# Reading a nanobody interface with ribonuclease VapC

The target, ribonuclease VapC from Balneolaceae: MKLLLDTNIVIYFLNGDKRLLSLLDGMEVHLSFITELELLSYPDISDQERVGIEAFLKDSMIHNISREIKEKTIELRKAHKLKLPDCIIAATAILENISLFSADKAFNRVEELSFIDFEV

The starting binder, a nanobody: QVQLVESGGGLVQPGGSLRLSCAASGFIFSLMAFGWYRQAPGKQRELVARFLSDGSTEYADSVKGRFTISGDNAKNTVYLQMNSLKPEDTAVYYCNARPRSVSSSSRGPAYWGQGTQVTVSS

The binder's CDR1 loop lies against a largely hydrophobic patch of target Ile11, Leu14, Tyr42, Ile45 and Ile53. CDR3 reaches target Glu38, Asp86 and Asp104 and passes over Tyr12. Numbering is sequential along each chain, without antibody conventions.

All structures and effects here are computed, with outcomes judged at the predicted interface. Each design mutates the reference, the best binder so far, and is compared with it.

## Design 1

What follows from mutating isoleucine 28 to arginine, leucine 31 to tyrosine and arginine 107 to aspartate? Ile28 packs against target Leu14 and Glu49, Leu31 against Ile11, Tyr42 and Ile53; Arg107 has no steady partner.

The design scores below the reference. Arg28 trades its predecessor's contacts for target Gln48, Tyr31 adds Leu39 and Ile45, and Asp107 finds no partner. Lost packing at 28 may contribute, but the effects cannot be separated.

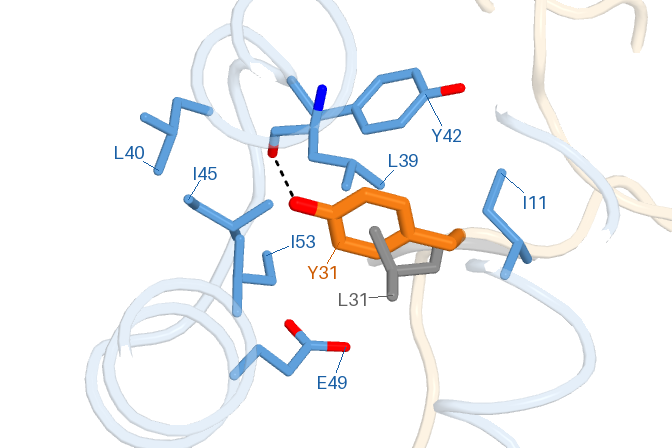
Leucine 31 to tyrosine near target Ile11, Leu39 and Tyr42, with the old side chain gray, the new one orange and target residues blue. Only one of the repeated predictions is pictured each time, with dashes for its possible hydrogen bonds; the description keeps to bonds found in a majority of the models.

## Design 2

Arg107, in CDR3, makes no lasting target contact. Does mutating arginine 107 to lysine matter?

It is predicted to boost binding, and this becomes the reference. Lys107 packs against target Asp104, although binder Ser105 and Ser106 lose hydrogen bonds. The slimmer cation may fit better beside that acid.

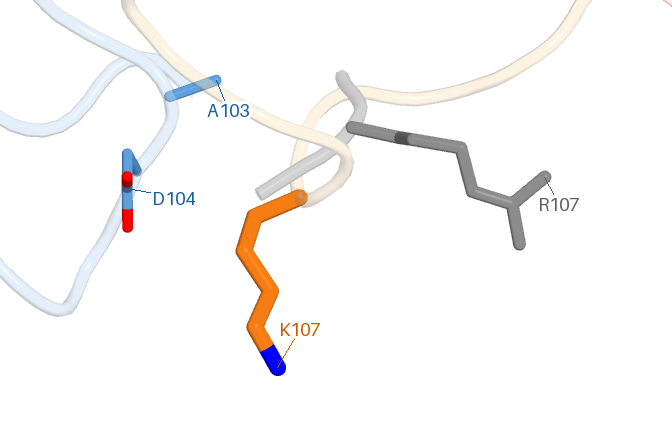
Arginine 107 to lysine beside target Ala103 and Asp104.

## Design 3

Pro99 rests on target Asn8, Ile11 and Tyr12, Ser103 hydrogen-bonds to Thr7 and Glu38, and Gly108 grazes Tyr12 and Ala103. How do proline 99 to lysine, serine 103 to glutamate and glycine 108 to leucine fare together?

They score far below the reference. No reliable pose emerges, so new contacts are unknown. Replacing both a proline and a glycine could reshape CDR3.

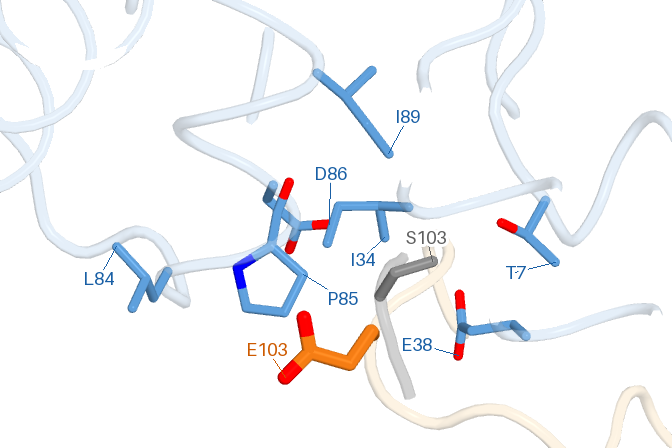
Serine 103 to glutamate, overlaid on the earlier pose, near target Thr7, Glu38 and Asp86.

## Design 4

Binder Ser104 hydrogen-bonds to target Asp6 and, through its backbone, Asp86. What does serine 104 to glycine do?

Predicted binding is essentially unchanged, and the reference stays. Gly104 only brushes target Asn8 and Lys83, suggesting that the serine's bonds add little overall.

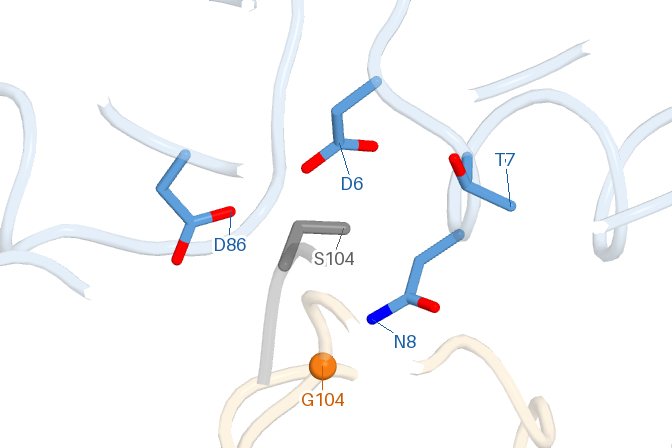
Serine 104 to glycine near target Asp6, Asn8 and Asp86.

## Design 5

Ile28 leans on target Leu14 and Glu49, and Lys107 on Asp104. What about isoleucine 28 to threonine with lysine 107 to serine?

The pair is expected to hurt. Thr28 hydrogen-bonds to the backbone of target Leu14 instead of packing against it, and Ser107 leaves Asp104. Either loss could be responsible.

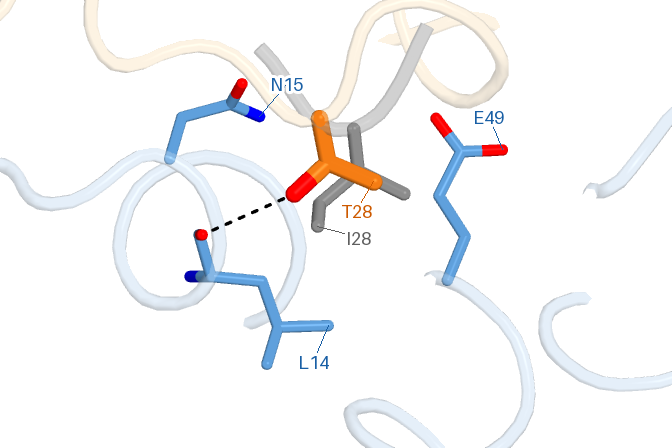
Isoleucine 28 to threonine beside target Leu14, Asn15 and Glu49.

## Design 6

Leu31 now sits among target Ile11, Leu39, Tyr42 and Ile53. How does leucine 31 to tyrosine do alone?

It is predicted to diminish binding. Tyr31 adds target Ile45 and a hydrogen bond to the Leu39 backbone, but binder Phe29 and Ser30 lose their bonds to Glu49. The larger ring probably displaces its CDR1 neighbors.

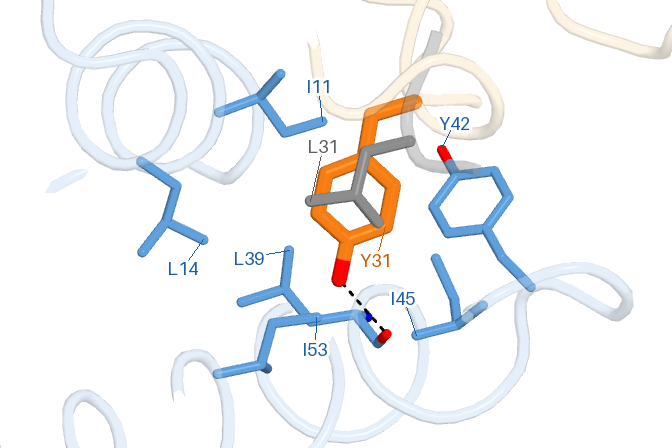
Leucine 31 to tyrosine among target Ile11, Leu39, Tyr42, Ile45 and Ile53.

## Design 7

Phe27, in CDR1, only skims target Asn15. What comes of adding a hydroxyl, with phenylalanine 27 to tyrosine?

The score falls below the reference. Yet Tyr27 packs against Asn15, and binder Tyr111 gains a hydrogen bond to target Asp17. The contacts do not explain this result.

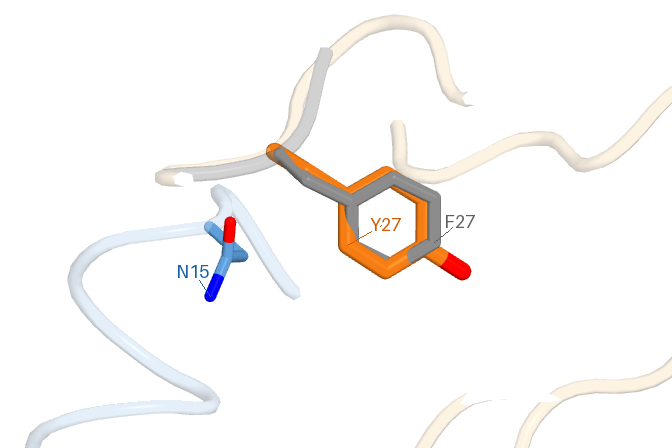
Phenylalanine 27 to tyrosine beside target Asn15.

## Design 8

Arg100 lies against target Tyr42, and Pro109 against Tyr12 and Val120. What is the effect of arginine 100 to histidine with proline 109 to arginine?

Predicted binding is greatly diminished. His100 preserves the Tyr42 contacts, while Arg109 keeps a backbone bond to Tyr12 but stops packing on it. Losing proline's rigid ring against that aromatic is a plausible cause, though not an isolated one.

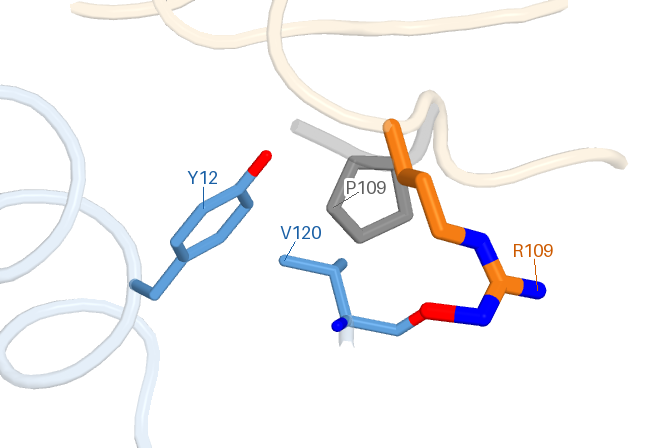
Proline 109 to arginine near target Tyr12 and Val120.

## Design 9

Ile28 packs on target Leu14 and Glu49, its backbone bonded to Asn15. What does isoleucine 28 to arginine do by itself?

It is expected to hurt badly. Arg28 contacts only Asn15, and binder Leu31, Ser103 and Ser104 also lose contacts. As the threonine design hinted, this spot seems to suit hydrophobic packing, despite the nearby acid.

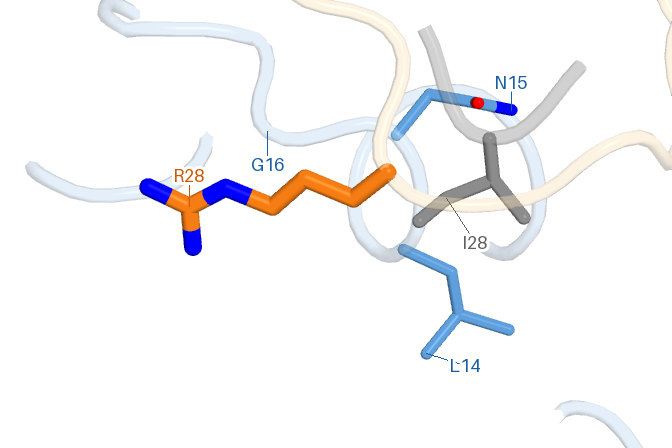
Isoleucine 28 to arginine, with the old binder overlaid on the new pose, near target Leu14 and Asn15.

## Design 10

Val102 bonds to target Glu38 through its backbone, while Ser103 engages Thr7, Glu38, Pro85 and Asp86. Where do valine 102 to arginine and serine 103 to aspartate lead?

This design scores above the reference and replaces it. Arg102 forms salt bridges with target Glu38 and Asp86 and packs on Pro85; Asp103 has no steady partner. Binder Arg100 also gains a bridge to target Asp44. Charge pairing likely drives the gain, though neither mutation is tested alone.

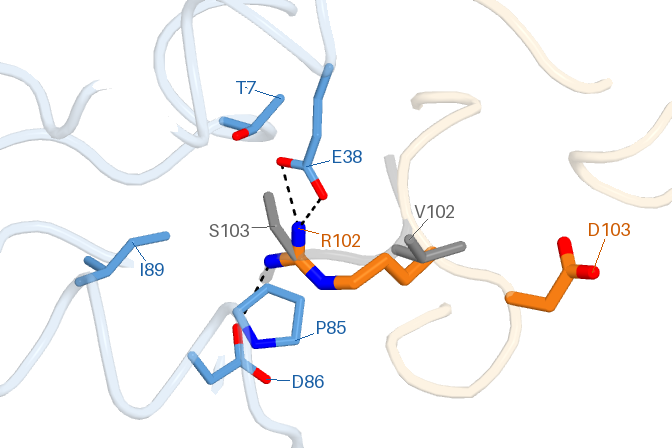
Valine 102 to arginine and serine 103 to aspartate, with the old binder overlaid on the new pose, near target Glu38, Pro85 and Asp86.

## Design 11

Met32 grazes target Ile11 and Asn15, CDR2's Ser53 grazes Tyr42, and Ser104 now lacks a steady partner. What happens with methionine 32 to phenylalanine, serine 53 to tyrosine and serine 104 to arginine?

The combination scores far below the reference. Both rings pack where their predecessors grazed, and Arg104 finds no partner. Binder Val2, Ser30 and Leu31 lose contacts, so added bulk may unseat existing packing.

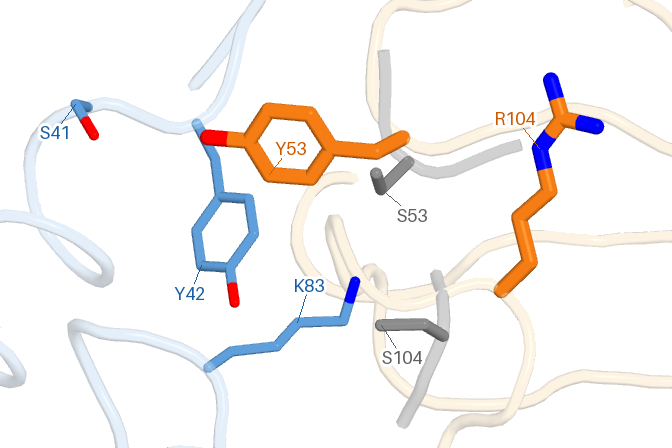
Serine 104 to arginine and serine 53 to tyrosine, with target Ser41, Tyr42 and Lys83.

## Design 12

Gly108 makes only glancing contact with target Tyr12 and Ala103. How does glycine 108 to leucine fare alone?

It is predicted to diminish binding sharply. Leu108 reaches target Asn8, while framework Asn73 loses its bond to target Asp44. The loop may need glycine's small size or backbone freedom, which could also bear on design 3.

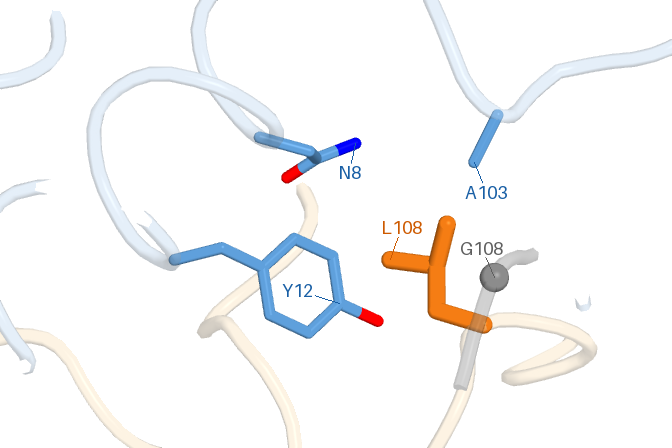
Glycine 108 to leucine near target Asn8, Tyr12 and Ala103.

## Design 13

Ala33, in CDR1, has no steady target contact, whereas Arg102 bridges to Glu38 and Asp86. What results from alanine 33 to aspartate with arginine 102 to serine?

The mutations are expected to hurt. Asp33 gains nothing, and Ser102 merely brushes target Asn8. The lost salt bridges are the likeliest reason, although Asp33 could contribute.

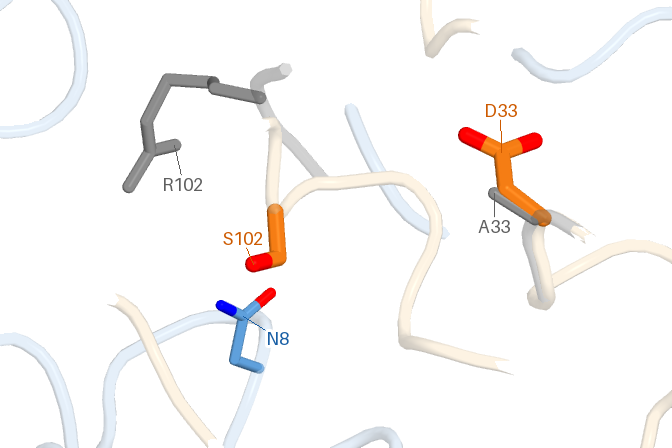
Arginine 102 to serine and alanine 33 to aspartate, with the old binder overlaid on the new pose and target Asn8 shown.

## Design 14

Arg100 contacts target Tyr42 and Asp44, Ser101 hydrogen-bonds to Asn8, and Ser105 skims Asp104. How do arginine 100 to tyrosine, serine 101 to valine and serine 105 to asparagine compare?

They land far below the reference in score. Tyr100 keeps Tyr42 but cannot form the Asp44 salt bridge, Val101 packs on target Thr7 and Glu38, and Asn105 is unpartnered. The lost bridge and reduced packing by binder Ser30 and Leu31 may all matter.

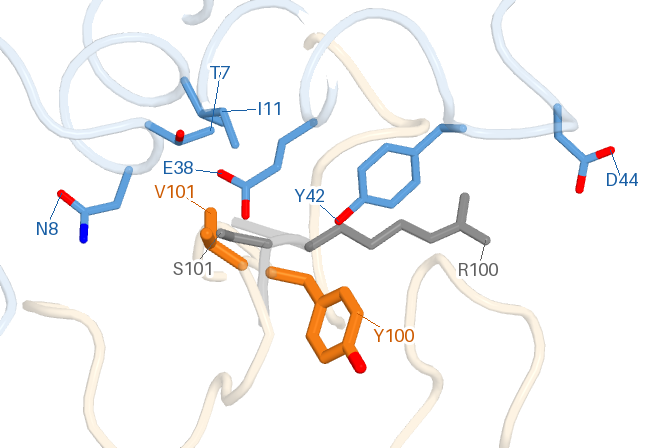
Serine 101 to valine and arginine 100 to tyrosine near target Thr7, Glu38, Tyr42 and Asp44.

## Design 15

Ser101 bonds to target Asn8, Ser105 skims Asp104, and Ala110 has no steady partner. What about serine 101 to histidine, serine 105 to tyrosine and alanine 110 to proline?

Together they are predicted to boost binding greatly, giving a new reference. His101 only brushes the target, and Tyr105 and Pro110 make no lasting contact, though Arg102 gains a backbone bond to target Glu38. Contacts hardly explain so large a gain; a better-organized CDR3 is one possibility.

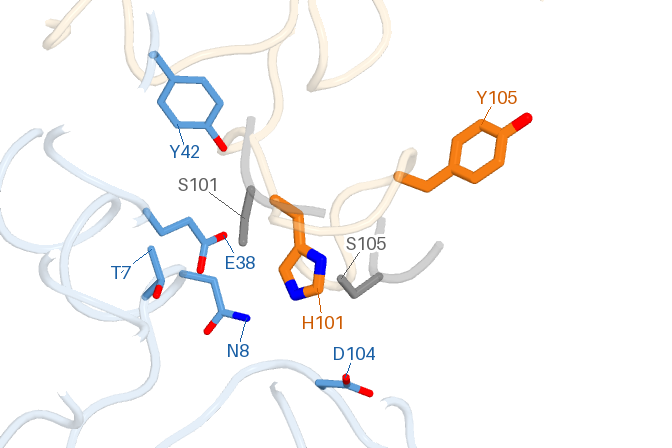
Serine 101 to histidine and serine 105 to tyrosine, with target Asn8, Glu38, Tyr42 and Asp104.

## Design 16

Ser30 engages target Asp44, Ile45 and Glu49, Arg100 holds Tyr42 and Asp44, and Lys107 meets Asp104. What follows from serine 30 to threonine, arginine 100 to alanine and lysine 107 to asparagine?

Predicted binding drops steeply. Thr30 retains only Glu49, Ala100 only a backbone bond to Tyr42, and Asn107 leaves Asp104. Weakening the hold on the target's acids probably adds up.

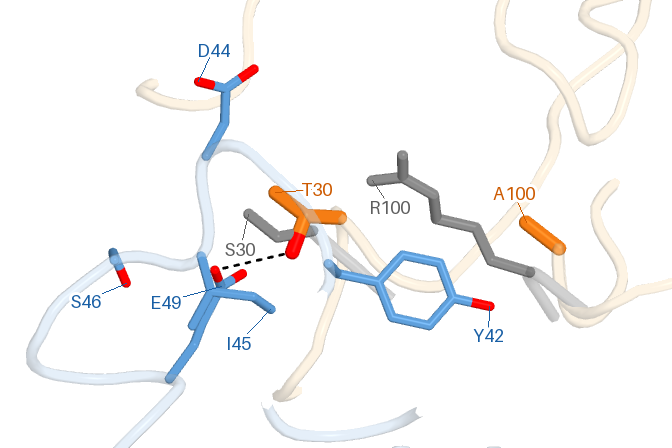
Serine 30 to threonine and arginine 100 to alanine near target Tyr42, Asp44, Ile45 and Glu49.

## Design 17

Arg102 now bridges to target Asp6, Glu38 and Asp86, Pro109 packs on Tyr12, Phe118 and Val120, and Tyr111 on Tyr12. What do arginine 102 to glutamate, proline 109 to isoleucine and tyrosine 111 to tryptophan do?

They are expected to hurt severely. Glu102 leaves the acidic cluster, presumably repelled, and Ile109 loses steady contact, while Trp111 keeps Tyr12 and adds target Asn15. Both losses may contribute.

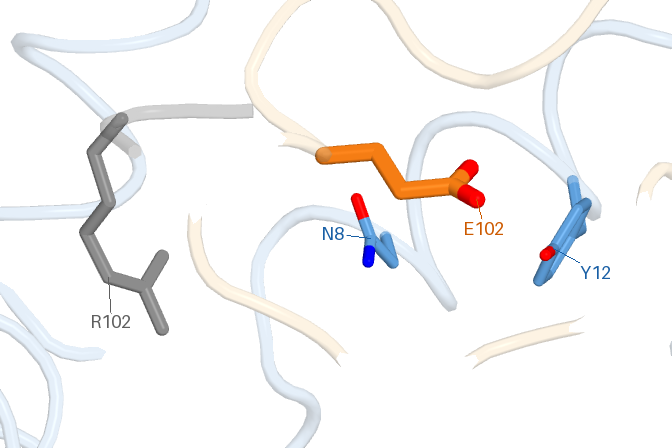
Arginine 102 to glutamate, with the old binder overlaid on the new pose, near target Asn8 and Tyr12.

## What this target wants

Design 15 is the best overall, scoring far above the start with a confidently predicted interface. It carries His101, Arg102, Asp103, Tyr105, Lys107 and Pro110.

Its sequence: QVQLVESGGGLVQPGGSLRLSCAASGFIFSLMAFGWYRQAPGKQRELVARFLSDGSTEYADSVKGRFTISGDNAKNTVYLQMNSLKPEDTAVYYCNARPRHRDSYSKGPPYWGQGTQVTVSS

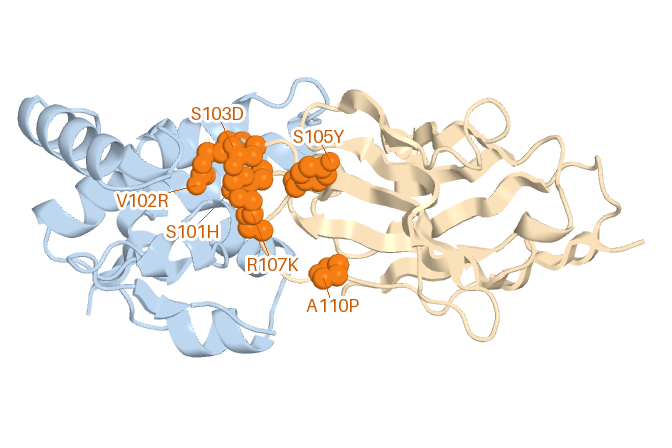
The final complex, with the target pale blue, the binder pale orange and mutated side chains as orange spheres.

The predictions favor cations facing the target's acids: Arg102 at Asp6, Glu38 and Asp86, Arg100 at Asp44, and Lys107 at Asp104. In CDR1 they favor aliphatic Ile28 and Leu31 on the hydrophobic patch, with small, polar Ser30 bonding to target Asp44 and Glu49. They also favor flexible Gly108 followed by Pro109 against target Tyr12. His101, Tyr105 and Pro110 are supported only as a group, and Asp103, which sits near the like-charged target Asp86, only alongside Arg102.

The predictions disfavor arginine at binder position 28, tyrosine at 27 or 31, leucine at 108 and, from combined mutations, removing the charge at 102 or the proline at 109. New contacts alone are a poor guide, especially when they come at the cost of existing ones.